# Editing a minibinder against a bacterial DUF4365 domain-containing protein

The target is a bacterial DUF4365 domain-containing protein: MLDNESKERALVGEVISTVALAGQISREFNVSDHAIDMEIEFKDDAGEATGKKLYLQLKSGDSYLRQRRDEVEVFEIKKERHAGYWMSQAFPVLLVIRDSEGEVRWMEVRDWLKRAVDSGKKAVTQIVFEGERFDVMSVRRWREKALGPIATRKV

The starting design is a 64-residue minibinder: SYTKEEKEERIEFLKEFRDAIFKEYEKVKKEAEKNPSEQTEEMMRELRDNYDWFDAKIKEAEAQ

The two are predicted to dock like this:
């Protein structure tokens, strides 16, 4: 069984590989504030960096998602300031979770948390995790959202 | 409607997030002054939009 550090490094490697296969840029932050580990920057159809980004927080292990009785998966925010960090970011923040079976899923959490705050919640301590599979296709879908129509016809 | 205490708690809660965005904006602004770029301009635009979202929610709460 891999230790936690090795599991984390394996997930970083899978993210780098998947983002590269999708034709996009990934960068790992060396000095993390403990709330964001990596970024994706999207390229246009000419291959130029666009400045449109996603921020990623990576988690590998079984302890991050708790299954409730109704089969809803919940991610518990252990440090209250992390919700603030995520909501305060310039770009979407995606929570990337690799489970014990090796399945990697990701979910946008910045706007999810903002909607929870807008609904009148007094504390943001849990996220209902509805992550989709992290793969080349989901990276491409996020690129389409980030770039919109401007990226698609200028080659 | 909110009680006075609930209103004050919500406003303080929202301000924590707005203030965090302002701190990030200041960092990016300093970088942009040294190295103007499309990337830092985009970041500043997004941070301003996010700041304005929380500021609007604070104003809504203050009016209730």
């Amino acid at each position: 069984m891999l230790d936690n550090e090795s599991k984390e490094r394996a997930l970083v490697g899978e993210v780098i590989s998947t983002v590269a296969l999708a034709g996009q840029i990934s960068r790992e932050f060396n000095v993390s504030d403990h709330a964001i580990d990596m970024e994706i920057e999207f390229k246009d159809d000419a291959g130029e960096a666009t400045g449109k980004k996603l921020y990623l927080q990576l988690k590998s292990g079984d302890s991050y998602l708790r299954q409730r009785r109704d089969e809803v998966e919940v991610f518990e925010i252990k440090k209250e300031r992390h919700a603030g960090y995520w909501m305060s970011q310039a770009f979407p923040v995606l929570l990337v979770i690799r489970d014990s079976e090796g399945e990697v899923r990701w979910m946008e959490v910045r706007d999810w948390l903002k909607r929870a705050v807008d609904s009148g919640k007094k504390a943001v301590t849990q996220i209902v995790f509805e992550g989709e599979r992290f793969d080349v296709m989901s990276v491409r879908r996020w690129r389409e959202k980030a770039l919109g129509p401007i990226a698609t016809r200028k080659v | 409607s909110y009680t006075k205490e609930e209103k004050e708690e919500r406003i303080e809660f929202l301000k924590e997030f707005r203030d965090a965005i302002f701190k990030e904006y200041e960092k990016v602004k300093k970088e942009a002054e040294k190295n103007p770029s499309e990337q830092t301009e985009e970041m500043m635009r997004e941070l301003r939009d996010n700041y304005d979202w929380f500021d609007a929610k604070i104003k809504e709460a203050e009016a209730q």

All structures and changes in binding described here are computed predictions, not measurements.

(1) The first variant combines N50D and W53Y in the binder's second helix and ranks far lower than the starting design. N50 donates or accepts hydrogen bonds with target K114 and the backbone of M87 and Q89, while W53 lies against target K114 and D118. The variant cannot be placed reliably on the target. Losing the amide donor, shrinking the ring, or both could be responsible.

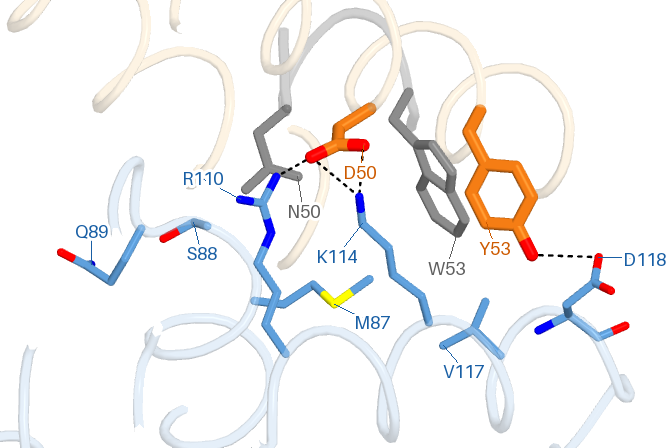
N50D and W53Y near target M87, Q89, K114 and D118, with old side chains gray, new ones orange and target residues blue. Each close-up shows one of several predicted models, with close polar atoms joined by dashes; the text follows the consensus of the predictions, so the two can differ.

(2) I21A, in the first helix, is expected to reduce affinity. The isoleucine rests against target S88, and with alanine the binding arrangement becomes uncertain. A methyl group is probably too short to fill that space.

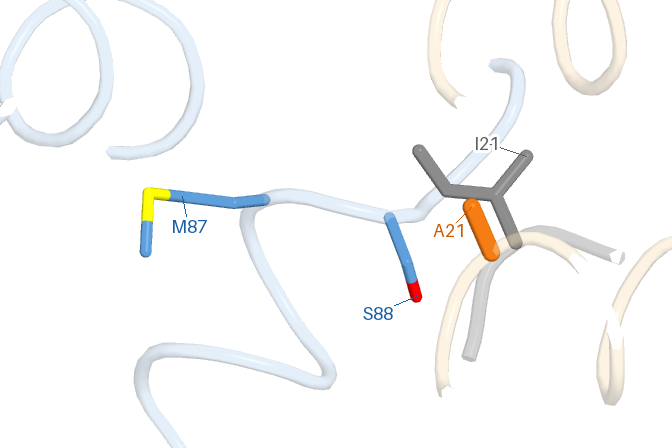
I21A beside target M87 and S88.

(3) With W53F alone, computed binding goes down. Tryptophan covers target K114 and D118, whereas the phenylalanine variant yields no dependable model of the complex. Aromatic character appears insufficient without the breadth of the indole or its polar NH.

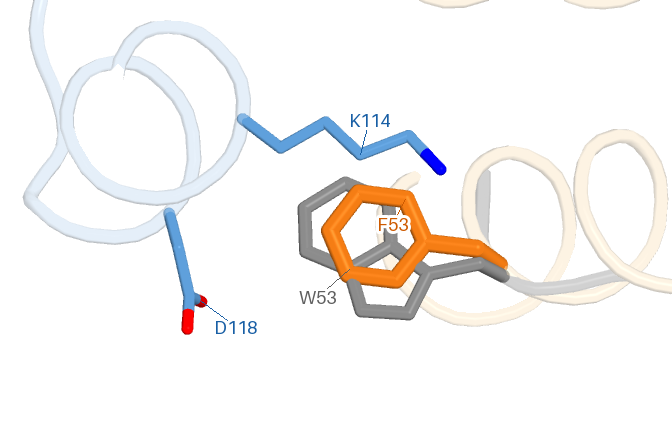
W53F beside target K114 and D118.

(4) E24N, in the first helix, is expected to enhance affinity. The glutamate has no lasting contact with the target, but the shorter, neutral asparagine forms a hydrogen bond to the backbone of target S88, a plausible source of the gain. Elsewhere, binder E9 and R10 settle against target K122, and R10 also meets G120. Binder N50 loses its backbone hydrogen bonds, and K57 no longer lies close along target D118. E24N is carried forward.

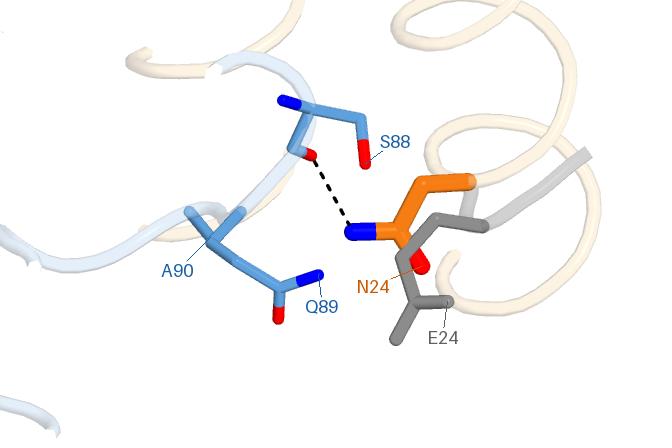
E24N beside target S88, Q89 and A90.

(5) Adding E9Q gives a variant that ranks higher than the best design so far. Glutamate and glutamine both lie against target K122, so the contacts do not explain the gain, though the position evidently needs no negative charge. The edit is kept.

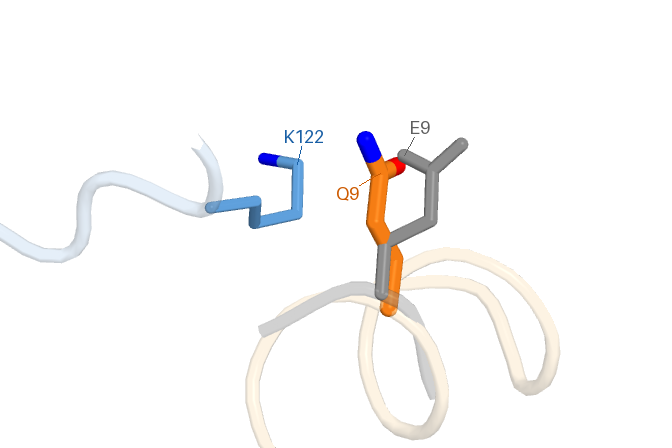
E9Q beside target K122.

(6) W53D is predicted to be very harmful. The tryptophan now spans target K114, V117 and D118, and without it the binder finds no well-defined position. Aspartate could in principle pair with K114, but it removes a broad nonpolar surface and may be repelled by D118.

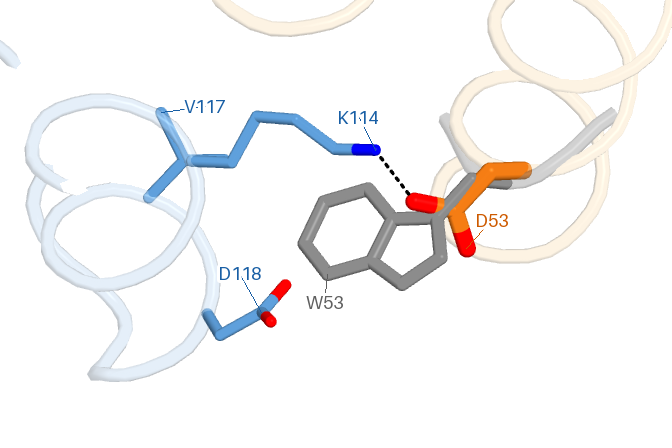
W53D beside target K114, V117 and D118.

(7) Computed binding drops sharply with R10Y, in the first helix. The arginine forms hydrogen bonds to the backbone of target V117 and K121 and lies along G120 and K122, where a target helix gives way to a loop. The tyrosine variant has no trustworthy placement. A rigid phenol may be a poor substitute for a flexible, charged side chain with several hydrogen-bond donors.

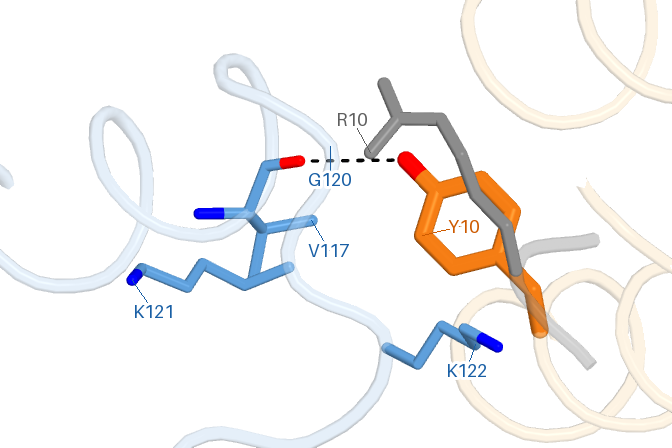
R10Y beside target V117, G120, K121 and K122.

(8) F13L and Q39V together rank higher than the best design so far. In the first helix, F13 contacts target K121, K122, A123 and V124, while the smaller leucine reaches V117 and retains K122 and A123. In the second helix, Q39 only grazes target G51 and K53, whereas valine sits against G51. Binder F54 gains contact with target K114, while R10 loses its hydrogen bond to K121 and E42 its close packing with K52. Either aliphatic side chain may fit better, and the credit cannot be divided. Both edits are carried forward.

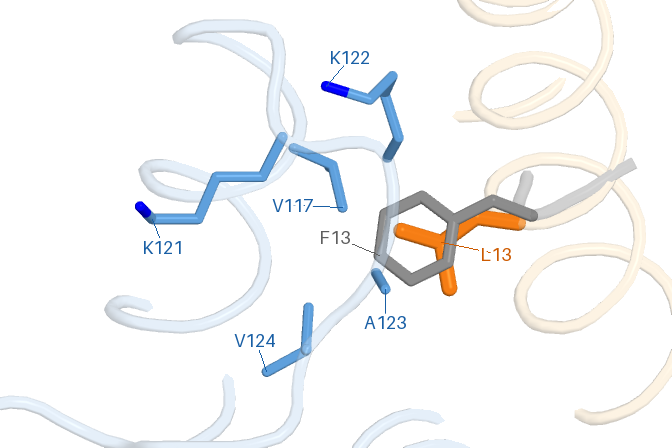
F13L among target V117, K121, K122, A123 and V124.

(9) The pair K4P and R10Y is expected to reduce affinity greatly. Binder position 4 makes no steady target contact as either lysine or proline. Here Y10 reproduces the arginine's hydrogen bond to the backbone of target V117 and its contacts with G120 and K122, although binder F54 loses touch with target K114. These contacts hardly account for so large a drop. Proline could disturb the first helix, but R10Y was already strongly unfavorable without it.

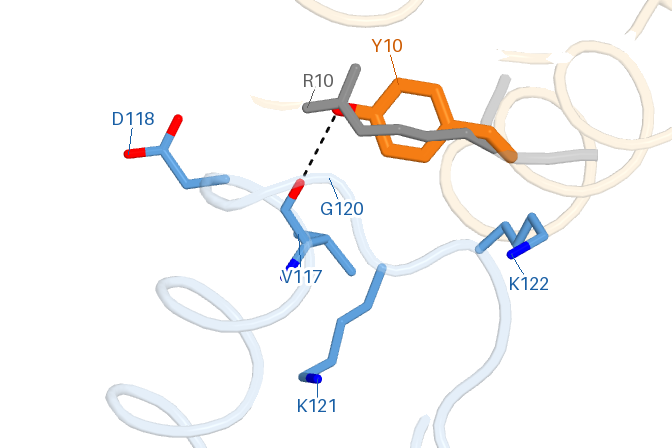
R10Y beside target V117, D118, G120, K121 and K122.

(10) R10G ranks far lower. Glycine loses the arginine's hold on target V117, G120 and K122, and the binder shifts. Binder L13 leaves target V117 and K122, and E6 loses its packing against K122. Instead, L13 and F17 meet target R81, which forms a salt bridge with binder E16. The arginine seems to anchor this end of the helix, and glycine may also weaken the helix itself.

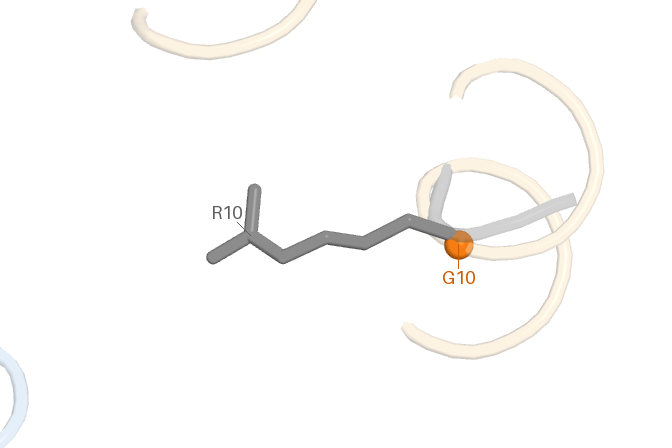
R10G with the old binder laid onto the new pose, and no target residue near enough to be drawn.

(11) T40I, in the second helix, is predicted to be harmless but brings no gain. Neither side chain engages the target consistently, so the added nonpolar surface probably has nothing to bury against. The edit is not kept.

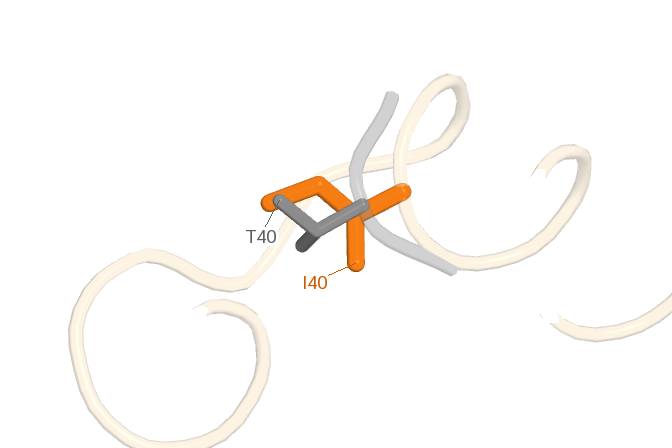
T40I, with no target residue near enough to be drawn.

(12) With N50T, computed binding goes down steeply. Threonine preserves the asparagine's hydrogen bond to target K114, and the only contact lost is between binder I21 and target M87. This does little to explain the size of the effect. Asparagine's shape may matter, or the β-branched threonine may sit poorly in the helix.

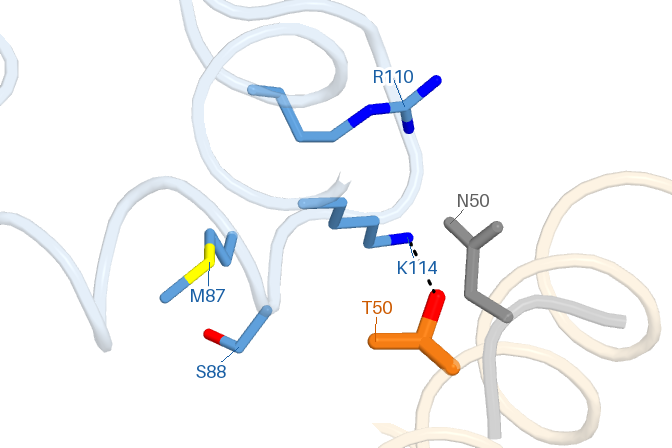
N50T near target M87, S88, R110 and K114.

(13) F17M, in the first helix, leaves the ranking about level. Phenylalanine contacts target A83, G84, M87 and V117, and methionine keeps all but G84. This largely nonpolar patch seems to need hydrophobic bulk more than a ring. F17 stays.

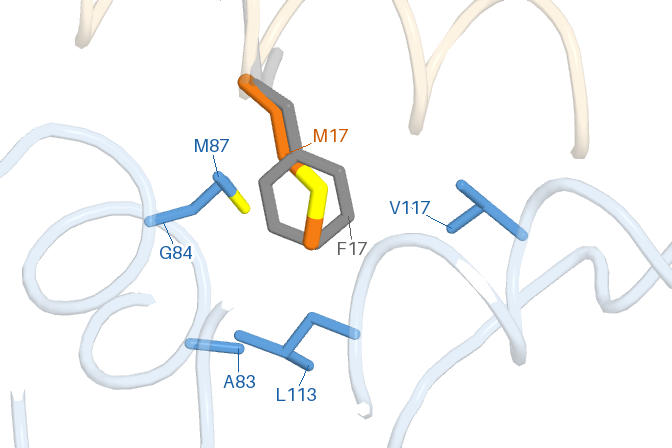
F17M among target A83, G84, M87, L113 and V117.

(14) Computed binding is essentially unchanged by K30A. Neither lysine nor alanine at this first-helix position has a stable contact with the target, which probably explains the tolerance. The edit is not carried forward.

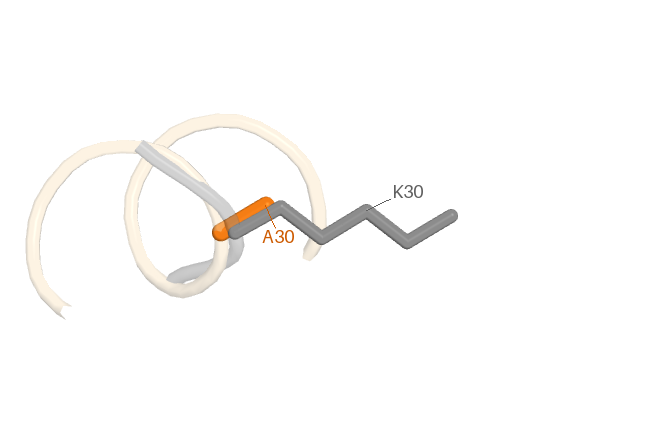
K30A, with no target residue near enough to be drawn.

(15) L13A combined with L47A is predicted to be severely harmful. L13 lies against target V117, K122 and A123, and L47, in the second helix, against target A90. With both shortened, the modelled complex becomes unreliable. Lost hydrophobic packing is a likely cause, but the share of each edit is unknown.

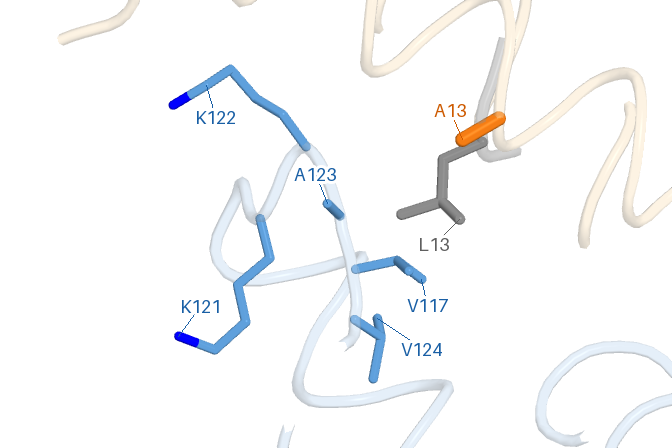
L13A near target V117, K122 and A123, with the variant laid onto the earlier design's pose.

(16) R10K ranks lower than the best design so far. Lysine retains the positive charge but only brushes target V117, G120, K121 and K122, and the hydrogen bond to the V117 backbone disappears. Charge alone appears insufficient. Since tyrosine ranked poorly even when it made that bond, the position may need arginine's combination of reach, charge and donors.

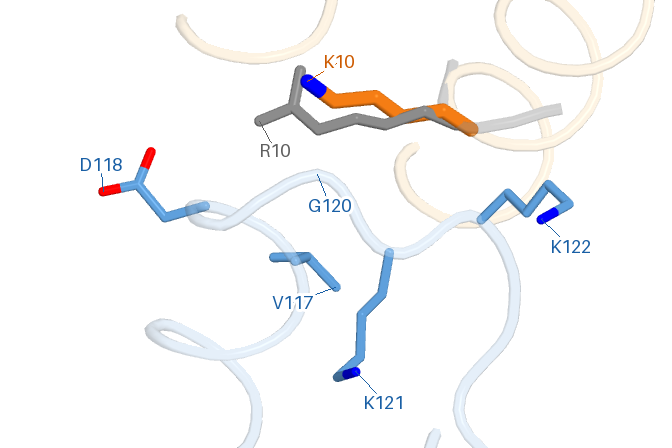
R10K beside target V117, G120, K121 and K122.

(17) N24Y with E46D is expected to reduce affinity by a wide margin. N24 touches target S88 and forms a hydrogen bond to its backbone. E46, in the second helix, rests against target A90 and forms a salt bridge with R110. The variant has no credible placement. Tyrosine may be too bulky, or aspartate too short to reach R110, but neither edit is tested alone.

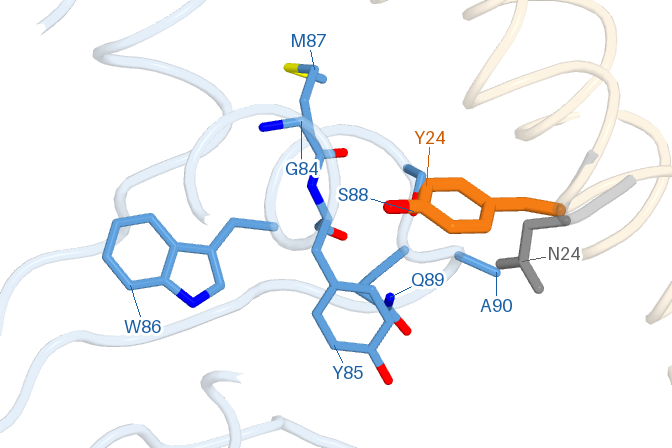
N24Y near target M87, S88, Q89 and A90, with the variant laid onto the earlier design's pose.

The best design overall is variant 8, which carries E9Q, F13L, E24N and Q39V. It ranks far higher than the start, and its interface is predicted with confidence. Its sequence is: SYTKEEKEQRIELLKEFRDAIFKNYEKVKKEAEKNPSEVTEEMMRELRDNYDWFDAKIKEAEAQ

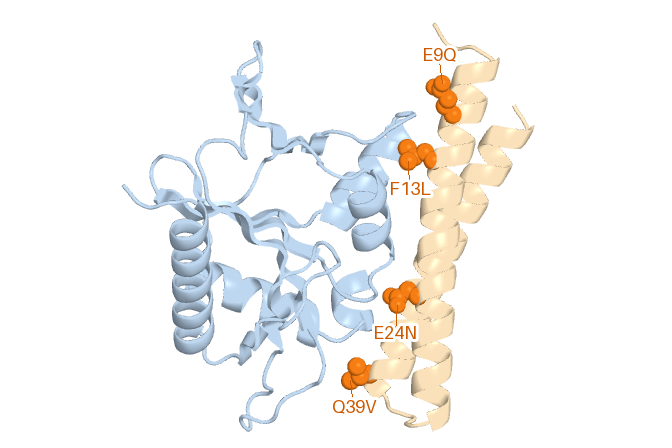
The final complex, with the target pale blue, the binder pale orange and side chains that differ from the start as orange spheres.

Against this target, the predictions favor a nonpolar center bordered by well-placed polar groups. On the binder's first helix, they favor arginine at 10 for the V117 backbone and the following loop, with neutral glutamine at 9 beside target K122. Hydrophobic side chains cover the target from V117 to S88: leucine at 13, phenylalanine or methionine at 17, and isoleucine at 21. Asparagine at 24 bonds to the S88 backbone.

On the second helix, the predictions favor asparagine at 50 for target K114 and tryptophan at 53 across K114, V117 and D118. Valine at 39, beside target G51, is supported only together with L13. The model also places binder M43 and L47 against target A90, and F54 against M87, K114 and V117. Salt bridges join binder E6, E42, E46 and K57 to target K122, K52, R110 and D118, respectively, though none is tested on its own.

The predictions argue against replacing R10, N50 or W53, even with similar residues, and against trimming I21, or L13 and L47 together, to alanine. They also disfavor pairing tyrosine at 24 with aspartate at 46. The edits tried at binder positions 30 and 40, which make no steady target contact, have little predicted effect.